The target, an antibiotic biosynthesis monooxygenase from Pseudonocardiaceae (possibly one domain of it): MAIYSIWESRFPAARAAEGRALTEAIWRDMPAFDGYLGHELLVDADDPGHLLVLSQWVSREHADASLRRYATHPNAQAANSLVSEPRRRIVADRVS

The starting binder, a nanobody of 118 residues: EVQLVESGGGLVQPGGSLTLSCAASGSIASDSIMAWYRQAPGKKRELVAGISRTGSTEYADSVKGRFTISRDNAKNSVYLQMNSLRAEDTAVYYCAVIELGRYLSFHWGQGTLVTVSS

Backbone model:
């Protein structure tokens, strides 16, 4: 069964454009990983620095492996240095 | 808060060896990467090597065959054995812990200088 991963990032307002560009770059790289099925990059309509990525993967194991492989990538380091709080990840099953 | 204590840097001649050590204090998420990064003057910080909790490793192409990363999970420690050192290895080396739980967190040491010079 496919699973979903939700990433939440909060960038300070002064860094929102840079944070969005980094998030776009990260998710431009994700299709190359085994088990990737797709993603949506969303921005909080009330906060341009608050980004959400909803992604879909063949399994939890595929999503976790992609994270482990990408965690040391310069884009991940750069995004982590710009956020106002740690980036949050939720792995979720579809209910309906 | 995770705090990282690095040791082992110094001055060494080309062809020499050094071992870097880093111990993490506090609790570390069970799914974590421990890694070494380096930053030479005028350059961006770059990955040197990383190791997962289960021992899976990654190396920058420039250090493959010369550097070996290892990890002691019981001590929350990571080591970098650096052999056949070259002038281009001169940099400040940073220990990092990347926690991969519900939050993605990077923790950095203060850095230790490695100078490779005749």
């Amino acid at each position: 069964m496919a699973i979903y991963s939700i990433w939440e990032s909060r960038f300070p307002a002064a860094r929102a454009a840079e944070g969005r560009a980094l998030t776009e770059a990260i998710w431009r790289d994700m299709p190359a990983f085994d088990g990737y099925l797709g993603h949506e990059l969303l921005v909080d309509a009330d906060d341009p620095g608050h980004l959400l990525v909803l992604s879909q993967w063949v399994s939890r194991e595929h999503a976790d492996a992609s994270l482990r492989r990408y965690a040391t990538h310069p884009n991940a380091q750069a995004a982590n240095s710009l956020v106002s709080e740690p980036r949050r990840r939720i792995v979720a099953d579809r209910v309906s | 808060e995770v705090q990282l204590v690095e040791s082992g840097g110094g001055l060494v001649q080309p062809g020499g060896s050094l071992t870097l050590s880093c111990a993490a204090s506090g609790s570390i998420a069970s799914d974590s990467i421990m890694a070494w990064y380096r930053q030479a003057p005028g350059k961006k910080r770059e990955l040197v090597a990383g190791i997962s909790r289960t021992g899976s490793t990654e190396y920058a192409d420039s250090v493959k065959g010369r550097f070996t990363i290892s990890r002691d999970n019981a001590k929350n420690s990571v080591y970098l054995q650096m052999n056949s050192l070259r002038a281009e290895d001169t940099a400040v080396y940073y220990c990092a812990v990347i926690e991969l739980g519900r939050y993605l967190s990077f923790h950095w040491g203060q850095g230790t200088l490695v100078t490779v010079s005749s």

The site combined a helical stretch of the target, from L67 to N80, with a loop and strand running from P86 to I90 and the nearby W7. The binder's CDR3 reached both parts, pairing its backbone with that of target R87 and R89. Residues from CDR1, CDR2 and the framework met the helical stretch, several of them at the target's loop residue T72. Numbering is sequential along each chain and follows no antibody scheme. Nothing here was measured: the structures and the outcomes alike are computed predictions.

Round 1 tried L100F in CDR3, where the binder's leucine lay against target L67 and R68. Predicted affinity decreased sharply, and the change was dropped. The variant could not be placed reliably on the target, so there were no new contacts to examine. A rigid aromatic ring may have been too bulky for the space that leucine filled beside the helix.

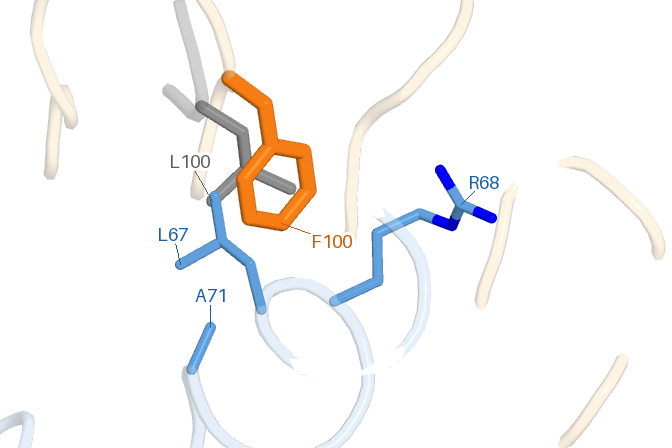
Binder change L100F beside target L67, R68 and A71, with the old side chain in gray, the new one in orange and target residues in blue. In every panel, a dashed line is a polar contact in that particular model; the discussion ignores those that don't recur across predictions.

Round 2 combined D31S in CDR1 with I98A in CDR3. Binder D31 had formed a salt bridge with target R68, while I98 rested on target A71 and T72. The pair brought a large decrease in predicted affinity, leaving the starting design as the current lead. No dependable model of the complex emerged. Serine lacks the charge for a salt bridge and alanine offers much less nonpolar surface than isoleucine, so either loss, or both, could have been responsible.

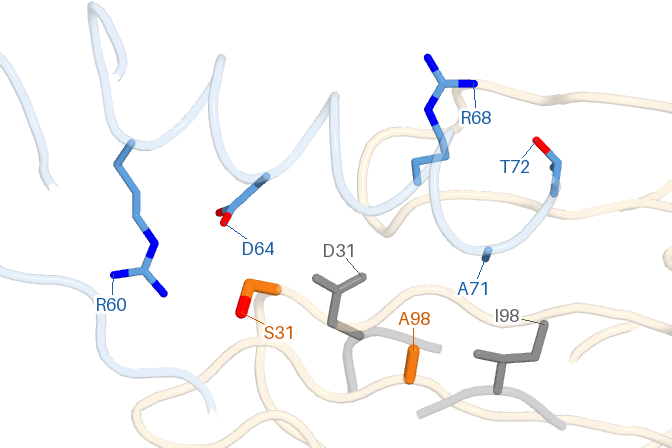
Binder changes D31S and I98A, with target R60, D64, R68, A71 and T72.

In round 3, Y103L replaced a CDR3 tyrosine that sat against target P86 and R88. Predicted affinity was essentially unchanged, and the tyrosine stayed. Leucine touched the same residues, suggesting that this contact needed neither the ring nor its hydroxyl. Elsewhere, binder D31 came close to the similarly charged target D64, with no evident net cost.

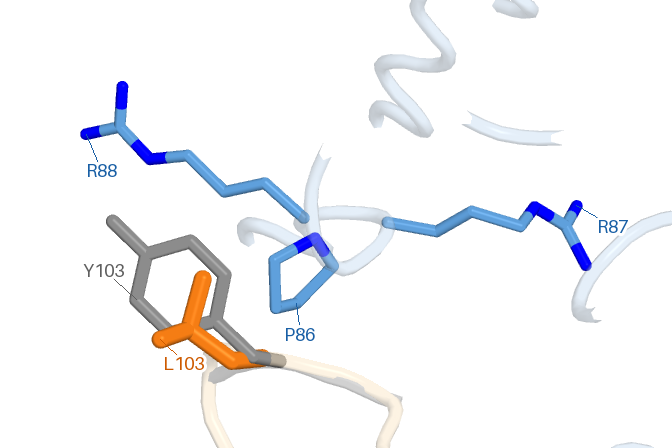
Binder change Y103L, with target P86, R87 and R88.

Round 4 made the change F106Y, at a CDR3 phenylalanine that leaned on target Q77 and N80. Predicted affinity increased, and this variant became the current lead. The tyrosine kept those contacts and added a hydrogen bond to the backbone of target A71. Tyrosine differs from phenylalanine only by a hydroxyl, so the likely explanation is that the ring preserved the fit while bringing a polar group within reach of the target's main chain.

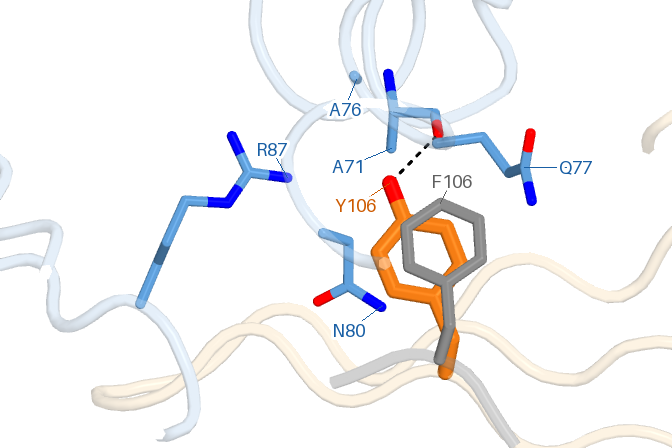
Binder change F106Y, with target A71, A76, Q77, N80 and R87.

Round 5 paired G101S with L104I, both in CDR3. Binder G101 only grazed target R89, whereas L104 lay on target W7 and shared a backbone hydrogen bond with target R87. There was no appreciable shift in predicted affinity, and neither change was kept. Both new residues reproduced the old contacts, and binder Y37 gained a hydrogen bond to target Q77. These modest substitutions were probably both tolerated, although opposing effects could have cancelled.

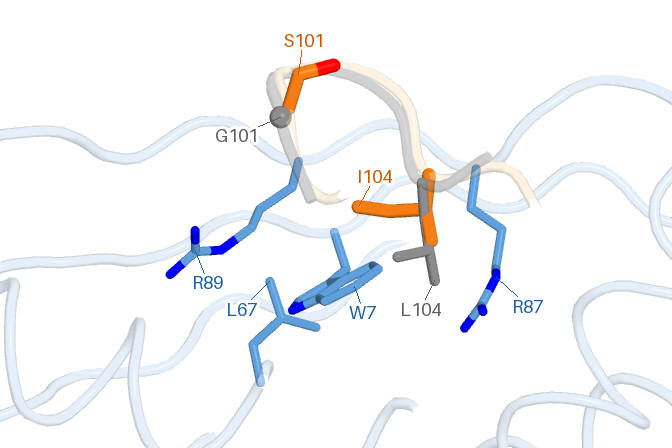
Binder changes G101S and L104I, with target W7, L67, R87 and R89.

The change in round 6 was S105R, at a CDR3 serine with no consistent contact on the target. An increase in predicted affinity followed, so R105 joined Y106 in the current lead. The arginine settled against target P86. No salt bridge appeared, and the benefit probably came from reach: arginine's long hydrocarbon stem can rest on a proline ring that serine is too short to touch.

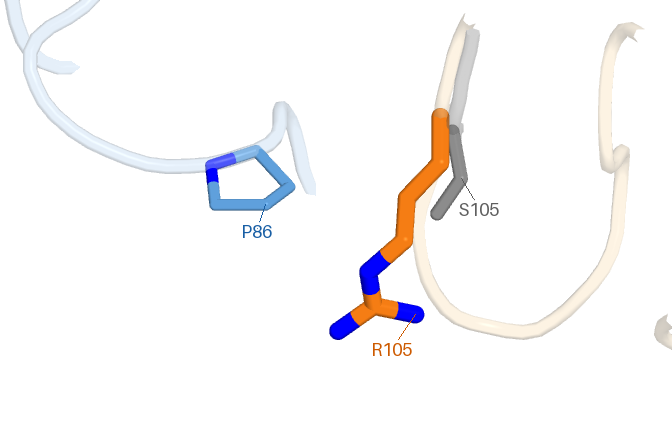
Binder change S105R, with target P86.

Round 7 reversed a charge in CDR3 with R102D. The binder's arginine had stood near the positive target R88, while its backbone hydrogen-bonded to that of target R89. Predicted affinity held about level, and the current lead kept R102. Aspartate removed the pairing of like charges and retained the backbone bond, but formed no salt bridge. This position seemed to contribute mainly through its main chain, perhaps because water screened the side-chain charges.

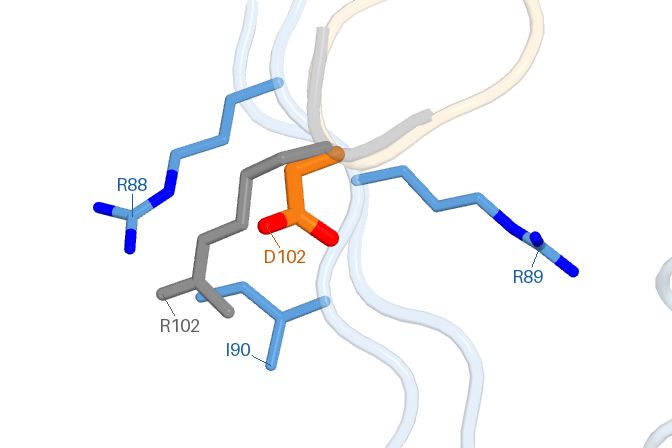
Binder change R102D, with target R88, R89 and I90.

Round 8 tested G101N alone, at the binder glycine that brushed target R89. Predicted affinity decreased, so glycine remained. Asparagine made the same marginal contact, which left the result unexplained by the interface. One possibility is that the loop's shape favored a very small residue here, which would also fit the apparent tolerance of serine in round 5.

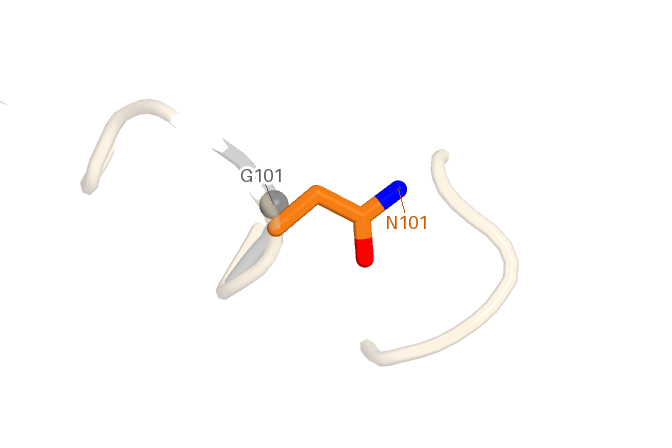
Binder change G101N, with no target residue near enough to be drawn.

In round 9, E58Y replaced the CDR2 glutamate that hydrogen-bonded to target T72. The result was a steep decrease in predicted affinity, and the variant was set aside. Tyrosine lay against target R69 and made no bond to T72. Although binder I33 gained contact with that threonine, binder Y37 lost its hydrogen bond to the T72 backbone and binder I98 no longer rested on the residue. The large ring appeared to have disturbed the whole arrangement around this target loop.

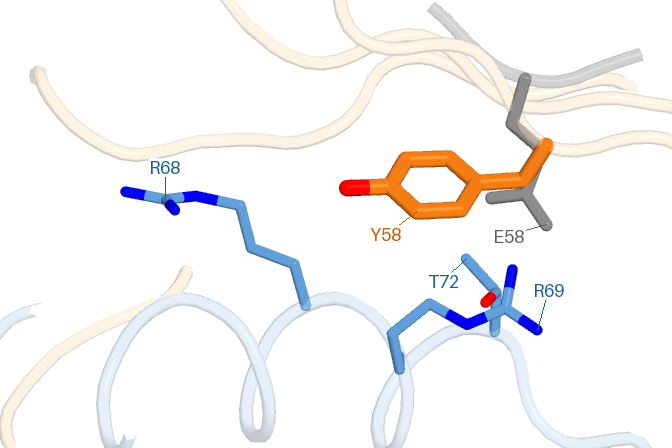
Binder change E58Y, with target R68, R69 and T72.

Round 10 returned to the binder leucine that lay on target L67 and R68, this time with L100D. Predicted affinity decreased greatly, and leucine was retained. The prediction gave no trustworthy bound arrangement. Even with an arginine nearby, aspartate probably could not replace the nonpolar contact, and burying its charge would be costly. Taken with L100F, this suggested that both shape and hydrophobic character mattered here.

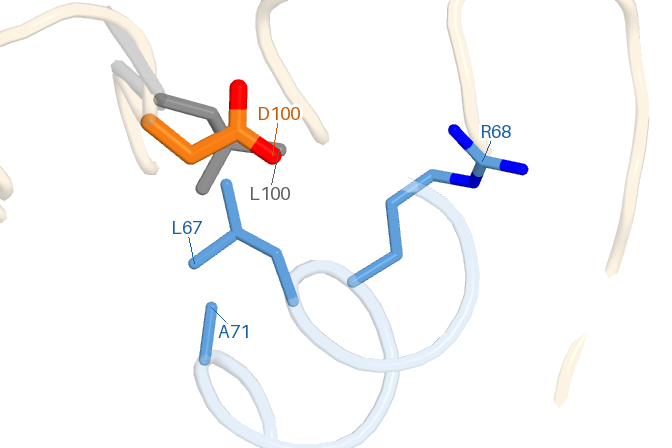
Binder change L100D, with target L67, R68 and A71.

Round 11 introduced I33D in CDR1, where the isoleucine rested on target R68. A large decrease in predicted affinity left the current lead as it was. The aspartate stayed against R68 and formed a salt bridge with it, but binder D31 lost its own bridge to that arginine. Binder Y37 also lost its bond to target T72 and binder I98 its contact with target A71, while binder L104 picked up target Y70. The new salt bridge seemed merely to displace the old one, at the expense of the neighboring fit.

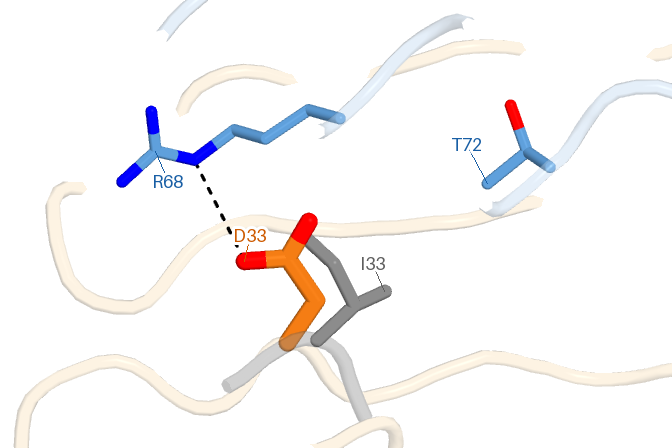
Binder change I33D, with target R68 and T72.

Round 12 brought G101E and Y106Q together. Binder G101 had lightly touched target R89, and Y106 had lain on target Q77 and N80 while bonding to the backbone of target A71. Predicted affinity decreased sharply, and both changes were discarded. The modelled complex was too uncertain to interpret. Losing the aromatic ring was a plausible cause, but so was placing a larger residue at position 101, and this round could not separate them.

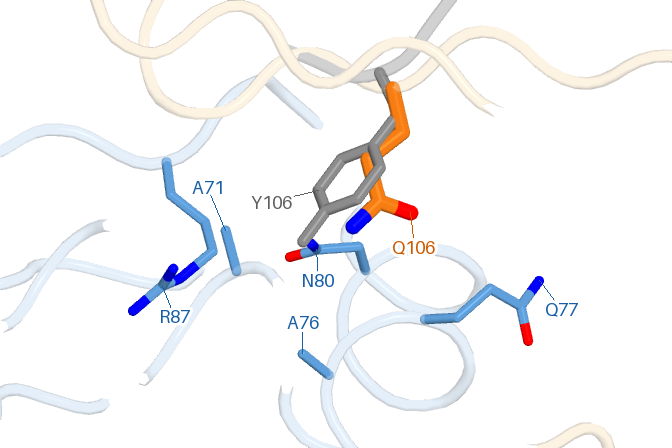
Binder change Y106Q, with target A71, A76, Q77, N80 and R87.

Round 13 repeated Y103L, now in a binder carrying R105 and Y106, with Y103 still against target P86 and R88. Once again predicted affinity barely moved, and the change was not adopted. Leucine preserved both contacts, strengthening the inference that an aliphatic side chain could cover this patch about as well as an aromatic one.

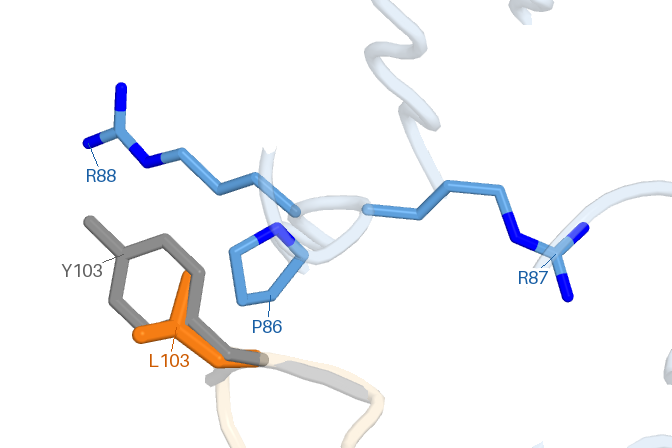
Binder change Y103L, shown alongside target P86, R87 and R88.

Round 14 tried E58H, at the binder glutamate that hydrogen-bonded to target T72. Predicted affinity stayed much the same, so the current lead kept E58. Histidine rested on target R69 and T72 and maintained the hydrogen bond. Both histidine and tyrosine had reached R69 and given up the negative charge, but only histidine still bonded to T72. That bond, and a fit that allowed it, therefore seemed more important than charge.

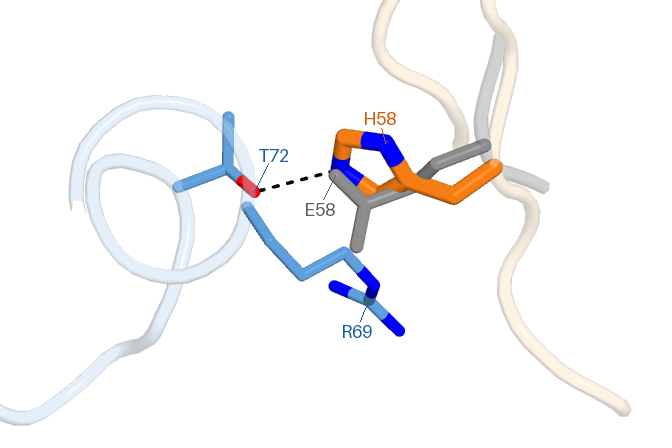
Binder change E58H, with target R69 and T72.

Round 15 combined S32N in CDR1 with S52T in CDR2. Binder S32 had no lasting contact with the target, and S52 just skimmed target R68. Together the changes increased predicted affinity, and both entered the current lead. The contacts did not explain why, since N32 still had no regular partner and T52 remained at the fringe of R68. A subtle effect on loop shape was possible, but neither change could be credited individually.

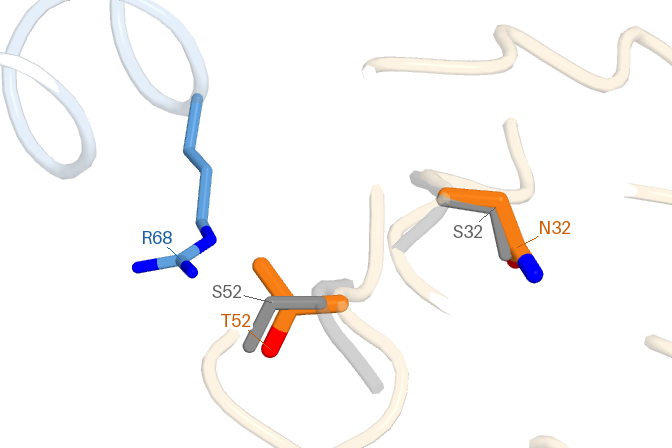
Binder changes S32N and S52T, with target R68.

In round 16, D31L replaced the binder aspartate that formed the salt bridge with target R68. Predicted affinity decreased by a wide margin, and the change was rejected. Leucine found a contact on target L67, but the bridge was gone. Binder L100 also lost its hold on target R68, and binder Y37 and I98 lost their interactions with target T72. The salt bridge had probably helped to position the surrounding interface, a reading consistent with rounds 2 and 11.

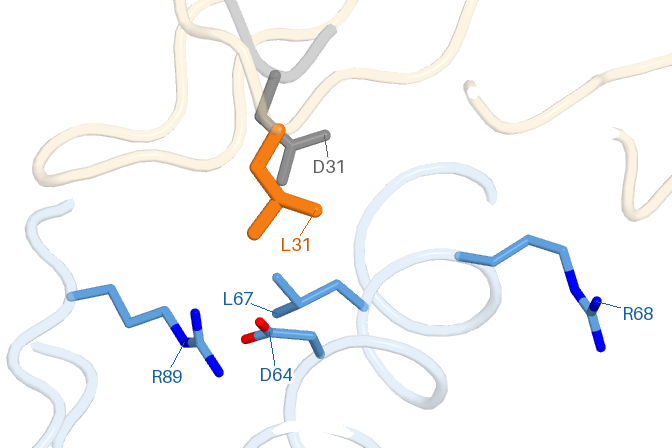
Binder change D31L, with target D64, L67, R68 and R89.

The best design overall came from round 15 and carried S32N, S52T, S105R and F106Y. Its predicted affinity was greatly increased over the start, and its interface was modelled with confidence.

Its sequence: EVQLVESGGGLVQPGGSLTLSCAASGSIASDNIMAWYRQAPGKKRELVAGITRTGSTEYADSVKGRFTISRDNAKNSVYLQMNSLRAEDTAVYYCAVIELGRYLRYHWGQGTLVTVSS

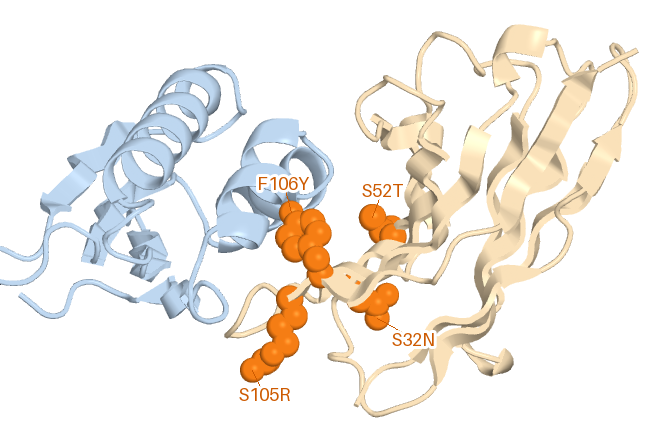
The whole final complex, with the target in pale blue, the binder in pale orange and the side chains that differ from the start as orange spheres.

Against this target, the predictions favor a binder that holds R68 and T72 together. Around target R68, that means aspartate at binder position 31 for the salt bridge, with aliphatic side chains at 33 and 100. Around target T72, it means a hydrogen-bonding residue at binder position 58, either glutamate or histidine, supported by binder Y37, L47 and I98, though those three were never varied alone.

In CDR3, the predictions favor tyrosine at 106, bonding to target A71 while lying on Q77 and N80, and arginine at 105, reaching target P86. Binder positions 102 and 104 supply backbone bonds to target R89 and R87. Either arginine or aspartate serves at 102, and tyrosine or leucine at 103. Binder N32 and T52 are favored as a pair, for reasons that remain unclear. The changes to avoid are phenylalanine or aspartate at 100, tyrosine at 58, a competing acid at 33, loss of the acid at 31 and, probably, anything much larger than serine at 101.